# Side-chain swaps in a minibinder against a single-stranded DNA-binding protein

The target is the single-stranded DNA-binding protein from Actinomycetes bacterium.

Target sequence: MHKAHVNLVDLIGEVSEVPTEVTLPSGEEIIEIRLAVAPTGSAKSSLDVTVREKSLMRRARGLKVGNTIAVQGELRRRFWKSRGSISTRLDIEADSLEKVG

Starting binder: MSMEIDEQTIFQDIKSPEEAMALFKEMYMSFKNEVAGFGITMRASDAKVDALAQEFADNFEEFRKTGKAGTKTYNVS

Co-folded model of the target and the binder:
């Protein structure tokens, strides 16, 4: 059986900043969540989560800095140039999101 | 896994297709190294990465001719 390509990540991380509501040029509202992953005993990494689905957005609005969440979604890295230097952002577009514990 | 590149802005200061290929590979390695910190291994072969870098350089050449580029997604899985 040939499987389709899979671009799915399942991660557990700690909310490191208050989730931000963003209005896209289309008028669509999303929530961006910043996660810290591997906070103990290793180099910290930041990963952003983009939340578009309304029930997930409701759940995201209830999150506080320090909450631990499990997220499943598609991983991507975005690159653009801003003010003469290359900017980048690593993110997951969330398909599911749950508070853990 | 994918790299989403705003080519309209990224191409602005690139001077040659060779520079474009080098930049693509630099961006790929940055991504690969960052996700390795999450325990994720990017598995694209060197040949696949070279092919994608060539695609990026070809898009740069088109930008040089037309002045137009958009956002492109490169599947690096």
């Amino acid at each position: 059986m040939h499987k389709a390509h899979v671009n799915l990540v399942d991660l557990i991380g700690e909310v490191s900043e208050v989730p931000t509501e963003v209005t896209l040029p289309s008028g669509e509202e999303i929530i961006e969540i910043r996660l810290a992953v591997a906070p103990t005993g290793s180099a910290k990494s930041s990963l952003d989560v983009t939340v578009r689905e309304k029930s997930l957005m409701r759940r995201a609005r209830g999150l506080k800095v320090g909450n631990t969440i499990a997220v499943q979604g598609e991983l991507r890295r975005r690159f653009w140039k801003s003010r003469g230097s290359i900017s980048t952002r690593l993110d997951i577009e969330a398909d599911s999101l749950e508070k853990v514990g | 896994m994918s790299m989403e590149i705003d080519e309209q802005t990224i191409f602005q200061d690139i001077k040659s297709p060779e520079e474009a290929m080098a930049l693509f590979k630099e961006m790929y390695m940055s991504f690969k190294n960052e996700v390795a910190g999450f325990g994720i291994t990017m598995r694209a072969s060197d040949a696949k990465v070279d092919a994608l870098a060539q695609e990026f350089a070809d898009n740069f050449e088109e930008f040089r001719k037309t002045g137009k580029a958009g956002t492109k997604t490169y599947n690096v899985s």

All structures and binding effects here are model predictions, so experiments might show something different.

1. The first variant makes M1F and S2K in the binder's first strand and S30D in its second helix. M1 touches target N7 and L75, S2 pairs with the backbone of target R77, and S30 grazes that arginine. In this model, the swaps appear to leave the binder better at binding the target. F1 still rests on target L75, while K2 and D30 form salt bridges with target E74 and R77 respectively. Matching charges plausibly helps, though no swap is tested alone. This becomes the current lead.

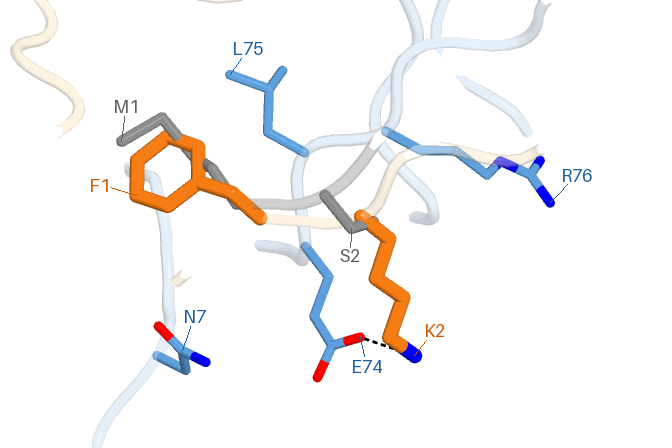
S2K and M1F beside target N7, E74, L75 and R76, with old side chains gray, new ones orange and target residues blue. Each close-up shows one of several predicted models, with close polar atoms joined by dashes; the text counts only contacts that most of the models share.

2. Next come Q8E in the first helix and N75P and S77E in the second strand. Only S77 has a steady partner, hydrogen-bonding to target N7. The predicted outcome for engagement of the target is an improvement. None of the new residues makes a firm contact, but binder F1 now lies against target N7 and V9, and binder K2 meets target R76 while losing its salt bridge to target E74. The benefit may be indirect, through a better-seated first strand. All three swaps carry forward.

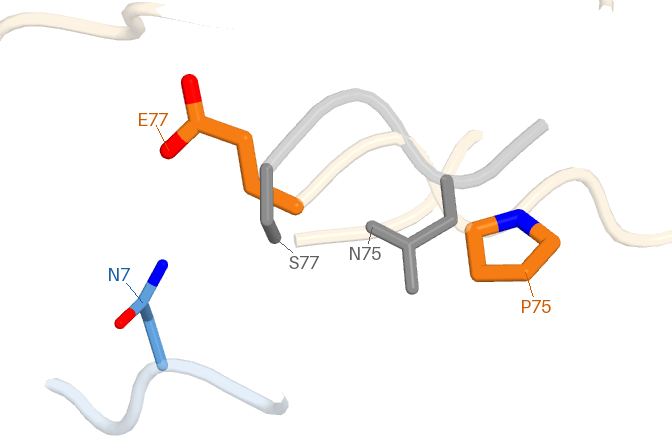
S77E and N75P, shown with target N7.

3. This variant combines F31Y and E34T in the second helix with I40M in a loop. F31 lies across target L75, R76, R77 and L90, E34 pairs with target K44 and R77, and I40 covers target V9 and L75. Modelled binding worsens sharply. Y31 hydrogen-bonds to the backbone of target L75 and M40 keeps its predecessor's partners, but T34 has no salt bridges. Either the missing charge or a hydroxyl in a greasy patch could be costly. The current lead stays.

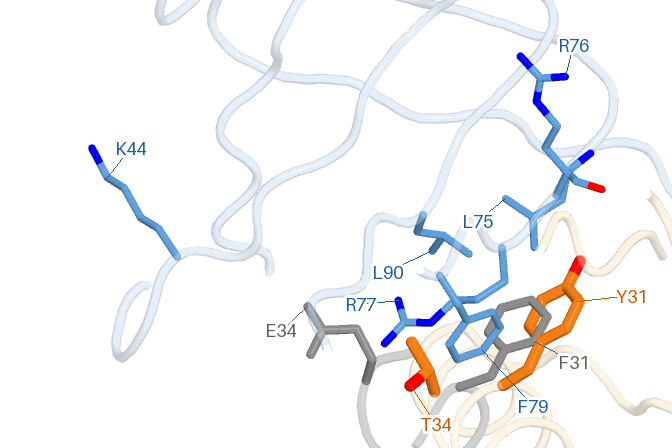
F31Y and E34T among target K44, L75, R77 and L90.

4. Here the swaps are F1Q, E4D and E34I. F1 sits against target N7, V9 and L75, E4 in the first strand pairs with target R76 and R78, and E34 with target K44 and R77. The computed binding verdict is much worse. The binder cannot be placed reliably, leaving no new contacts to read. Losing an aromatic ring and a charge while shortening another acid may remove too much at once.

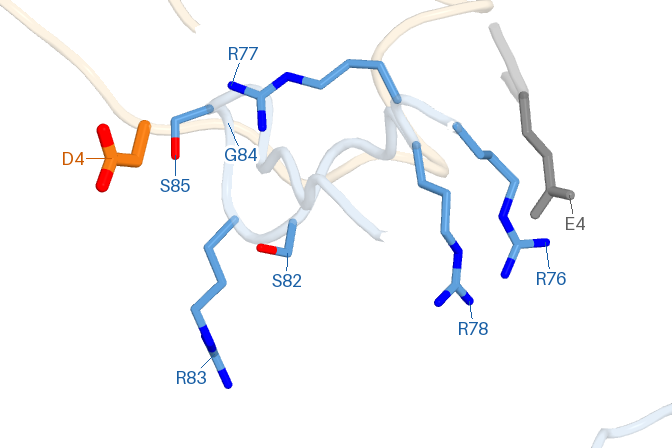
E4D, with the variant laid onto the earlier design's pose, near target R76, R77 and R78.

5. M3E changes the first strand, and M27V, F31E and F38Q the second helix. Both methionines touch target F79, F31 covers the patch around target L75, and F38 meets target K44, S46, L47 and L90. In this model, the swaps appear to leave the binder far worse at binding. No dependable complex emerges. Charged and polar groups are expensive to bury, so they are probably poor substitutes on this hydrophobic face.

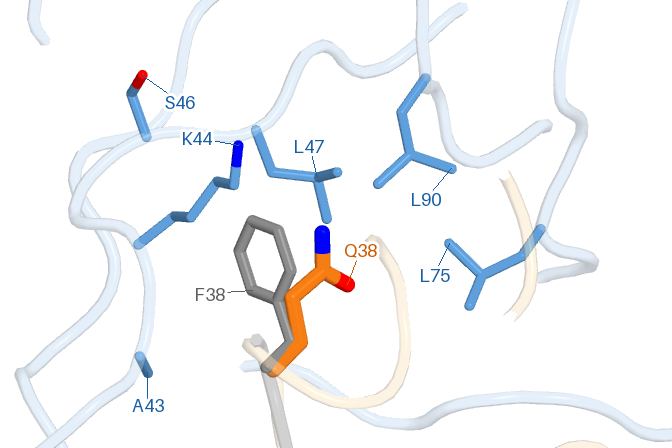
F38Q beside target K44, S46, L47 and L90.

6. F1V and K2N come with T9W in the first helix. F1 contacts target N7, V9 and L75, K2 has a salt bridge to target E93, and T9 hydrogen-bonds to the backbone of target K81. The predicted outcome for engagement is a large loss. V1 does not reach target V9, N2 keeps the backbone pairing without the salt bridge, and W9 only brushes target K81. Each swap gives something up, so the cost may be shared.

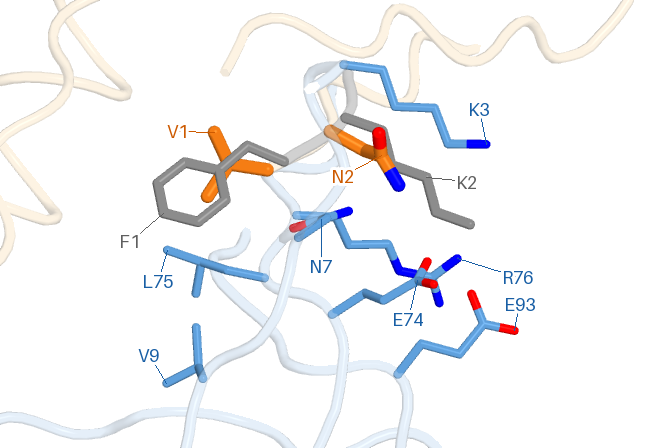
K2N and F1V near target N7, V9, L75 and E93.

7. The next variant carries M3L, E4A and I40K. M3 leans on target F79, E4 pairs with target R76 and R78, and I40 rests on target V9 and L75. With these swaps, expected binding worsens greatly. The model finds no convincing arrangement, so any explanation rests on chemistry: alanine cannot pair with arginine, and lysine brings a charge to a nonpolar patch.

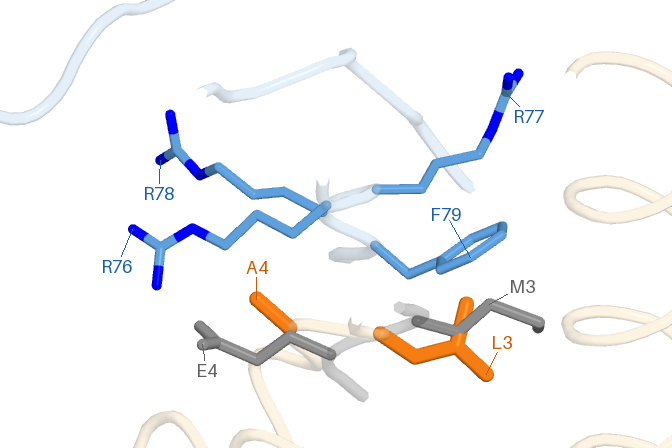
E4A and M3L along target R76, R77, R78 and F79.

8. F1L and D6F in the first strand join M27F and F38A. F1 touches target N7, V9 and L75, D6 lies against target W80, M27 against target F79, and F38 against the patch around target L47 and L90. The modelled binding verdict is worse. F6 adds contact with target R78 and F27 with target I86, but L1 loses the ring's packing and A38 has no lasting partner. The new rings apparently do not make up for those removed.

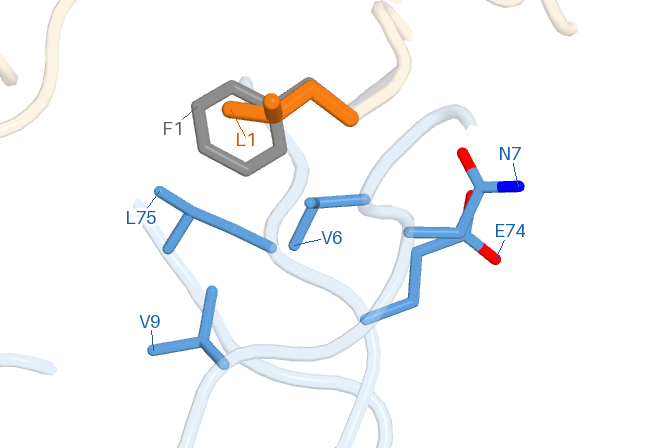
F1L beside target N7, V9, E74 and L75.

9. This variant makes D13K in the first helix, with F38L and E77T. D13 pairs with target K81, F38 reaches target L47 and L90, and E77 skims target H5, N7 and E74. In this model, the binder appears worse at binding. K13 touches target K81 and I86 without a salt bridge, L38 shifts to target P39, and T77 hydrogen-bonds to target N7. Setting lysine against lysine and vacating the ring's site are both plausible costs.

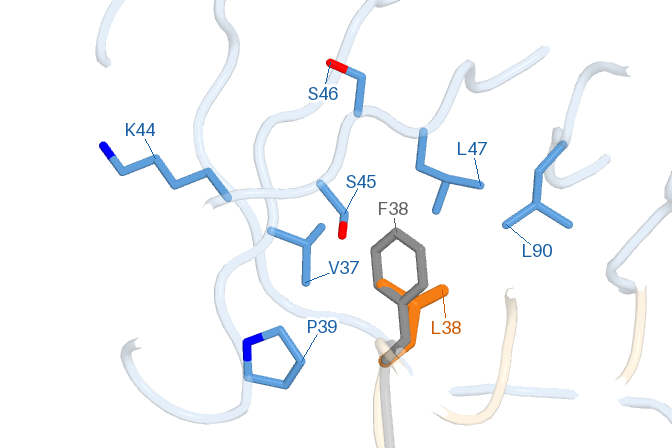
F38L among target V37, P39, L47 and L90.

10. T9S is combined with M21K and V35A in the second helix and T71I in the second strand. T9 bonds to the backbone of target K81, V35 touches target L75 and L90, and the other two have no steady partners. The predicted outcome for engagement is an improvement. S9 keeps the hydrogen bond, A35 only grazes target L75, and K21 and I71 remain off the interface. These contacts do not explain the gain. With all four swaps, this becomes the current lead.

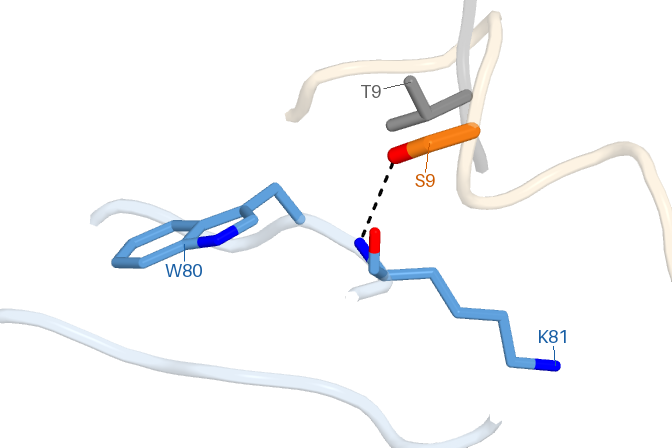
T9S beside target W80 and K81.

11. Now the swaps are F1W, E4Q and F38M. F1 lies on target N7, V9 and L75, E4 has a salt bridge to target R76, and F38 now sits among target V37, S45, L47 and L90. Computed binding worsens greatly. There is no trustworthy placement to inspect. Glutamine lacks the acid's charge, and tryptophan and methionine, though hydrophobic, may not fit where phenylalanine does.

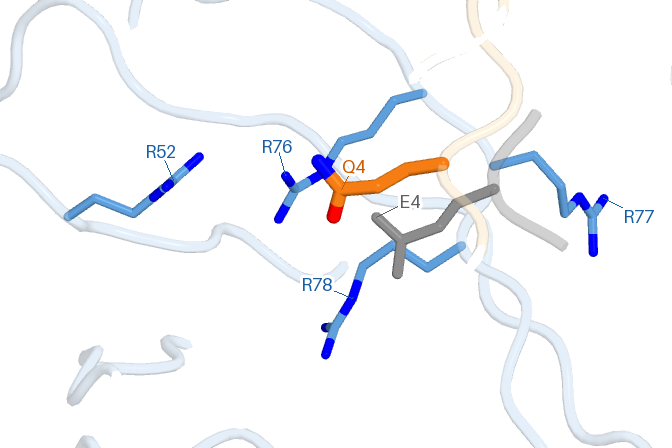
E4Q near target R76, R77 and R78.

12. M29Q falls in the second helix, T66K in the third and K68E in a loop. None of the old residues touches the target consistently. The predicted binding verdict is about steady. The new side chains also stay off the interface, which probably explains why even a charge reversal matters little. The swaps are not carried forward.

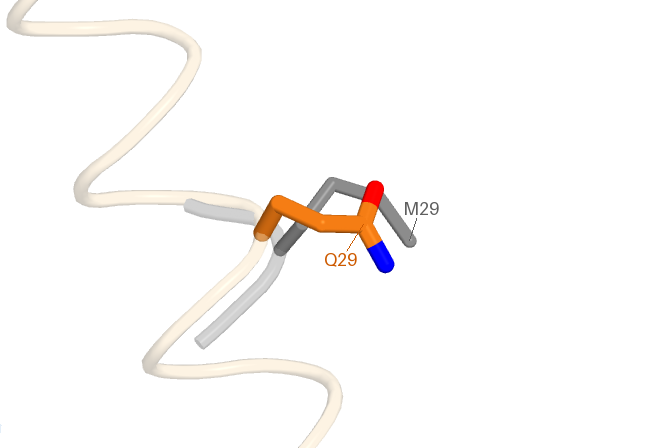
M29Q, with no target residue close enough to be drawn.

13. This variant brings together D6E, D13Y, E34D and E77A. D6 contacts target F79 and W80, D13 pairs with target K81, E34 leans on target R77, and E77 brushes target N7. In this model, the swaps appear to leave binding much weaker. E6 and A77 behave as their predecessors do, and D34 gains a salt bridge to target R77. However, Y13 cannot form one with target K81, and binder I10 loses touch with target K81 and I86. A loosened first helix may be the cause.

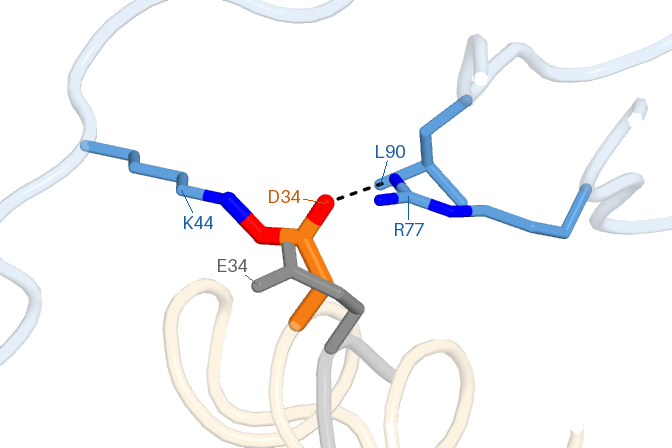
E34D beside target K44, R77 and L90.

14. F1M, K2S and D30S restore the starting residues at these positions. F1 covers target N7, V9 and L75, K2 pairs with target E93, and D30 with target R77. The modelled outcome for engagement is a large loss. The backbone pairing survives and S30 hydrogen-bonds to target R77, but the salt bridges go and M1 misses target V9. This agrees with variant 1 and supports the trio as a group, without separating its members.

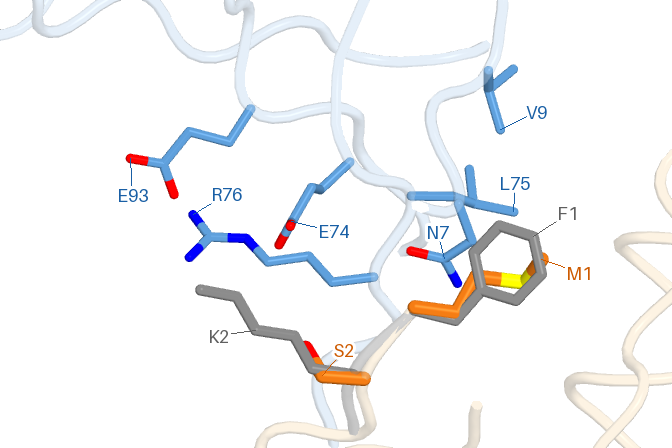
K2S and F1M near target V9, E74, L75 and E93.

15. I10V in the first helix comes with L23Y and A35L in the second. I10 nestles among target F79, W80, K81 and I86, L23 touches target I86, and A35 just reaches target L75. Predicted binding worsens sharply. V10 loses target F79 and K81, while Y23 keeps target I86. L35 gains target L75 and L90, yet binder I40 comes away from target V9 and L75. Valine may underfill its site, and leucine may crowd the loop.

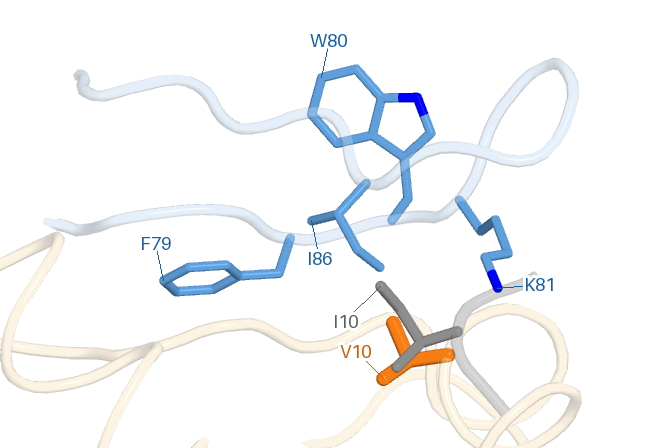
I10V among target F79, W80, K81 and I86.

16. Here F1V and E4D accompany E77Y. F1 rests on target N7, V9 and L75, E4 contacts target R76 and R78, and E77 grazes target N7. The computed binding verdict is worse. D4 preserves the glutamate's contacts, including the salt bridge, and Y77 settles against target N7. V1 again misses target V9, making the lost ring a reasonable suspect, although the other swaps cannot be excluded.

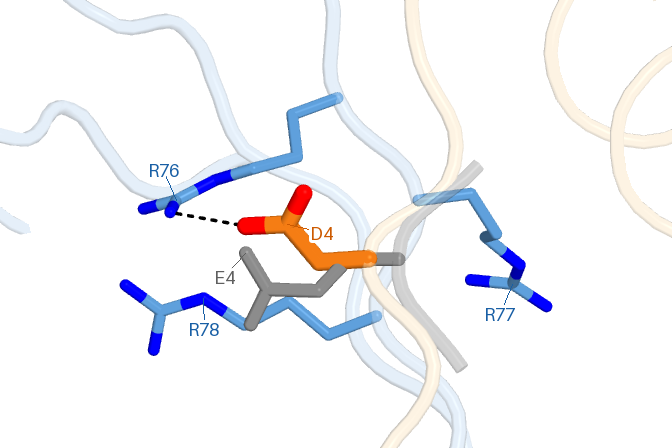
E4D beside target R76, R77 and R78.

17. S9E, I10L, L23F and E34W alter the first two helices. S9 bonds to the backbone of target K81, I10 sits among target F79, W80, K81 and I86, L23 meets target I86, and E34 target R77. In this model, the binder appears far worse at binding. Its position on the target is uncertain. Glutamate cannot donate a hydrogen bond as serine can, and the bulkier or differently branched side chains may fit poorly.

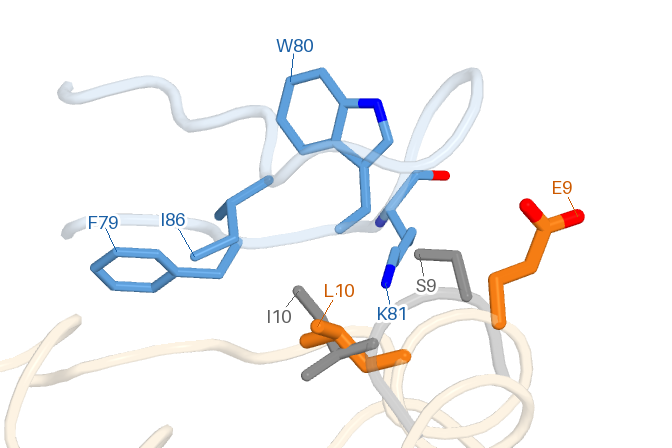
I10L and S9E near target F79, W80, K81 and I86.

18. F31N, A35Q and F38Y lie along one face of the second helix. F31 spans target L75, R76, R77 and L90, A35 skims target L75, and F38 contacts target V37, S45, L47 and L90. The predicted outcome for engagement is a large loss. The model settles on no clear complex. As in variant 5, making this face more polar probably spoils its match to the target's leucines.

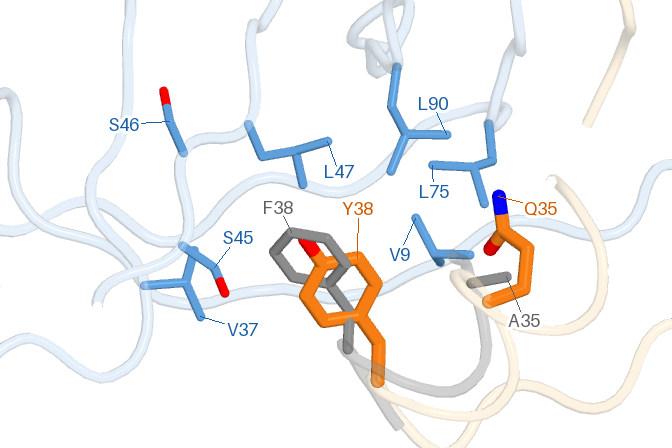
F38Y and A35Q, with the variant laid onto the earlier design's pose, near target V37, L47, L75 and L90.

The best design overall is variant 10, which carries M1F, S2K, Q8E, T9S, M21K, S30D, V35A, T71I, N75P and S77E. It is predicted to bind far better than the starting binder, and its interface is modelled with confidence.

Final binder: FKMEIDEESIFQDIKSPEEAKALFKEMYMDFKNEAAGFGITMRASDAKVDALAQEFADNFEEFRKTGKAGIKTYPVE

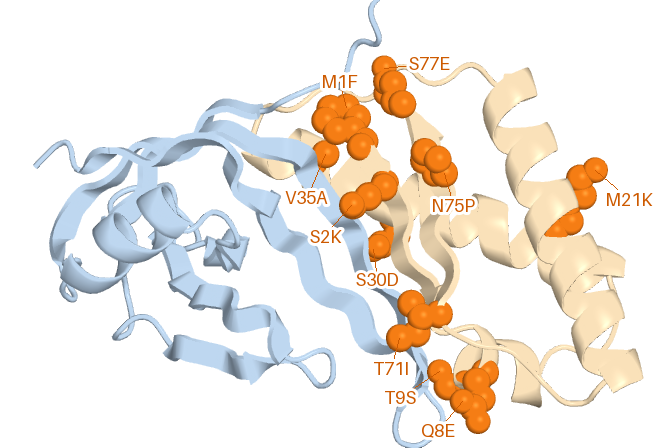
The whole final complex, with the target pale blue, the binder pale orange and side chains that differ from the start as orange spheres.

The predictions favor a binder whose first strand pairs, backbone to backbone, with the target strand from L75 to F79, with hydrophobic side chains packed around it. Binder F1 and I40 cover target V9 and L75, while binder F31 and F38 lay their rings over the surface around target L47, L75 and L90. At the other end, binder M3, I5, I10, L23 and M27 cover target F79, W80 and I86.

They also favor matching charges: lysine at binder position 2 near target E74 and E93, and acids at binder positions 4, 13 and 30 facing target R76, K81 and R77 respectively. Binder position 9 suits a small hydroxyl side chain, position 34 is best left as glutamate, and alanine suffices at 35.

The changes to avoid, on these predictions, are replacing the interface phenylalanines, making the hydrophobic face polar, removing or reversing paired charges, and adding bulk merely to gain a contact. Since every variant combines several swaps, these preferences are firmer as a pattern than at any single position.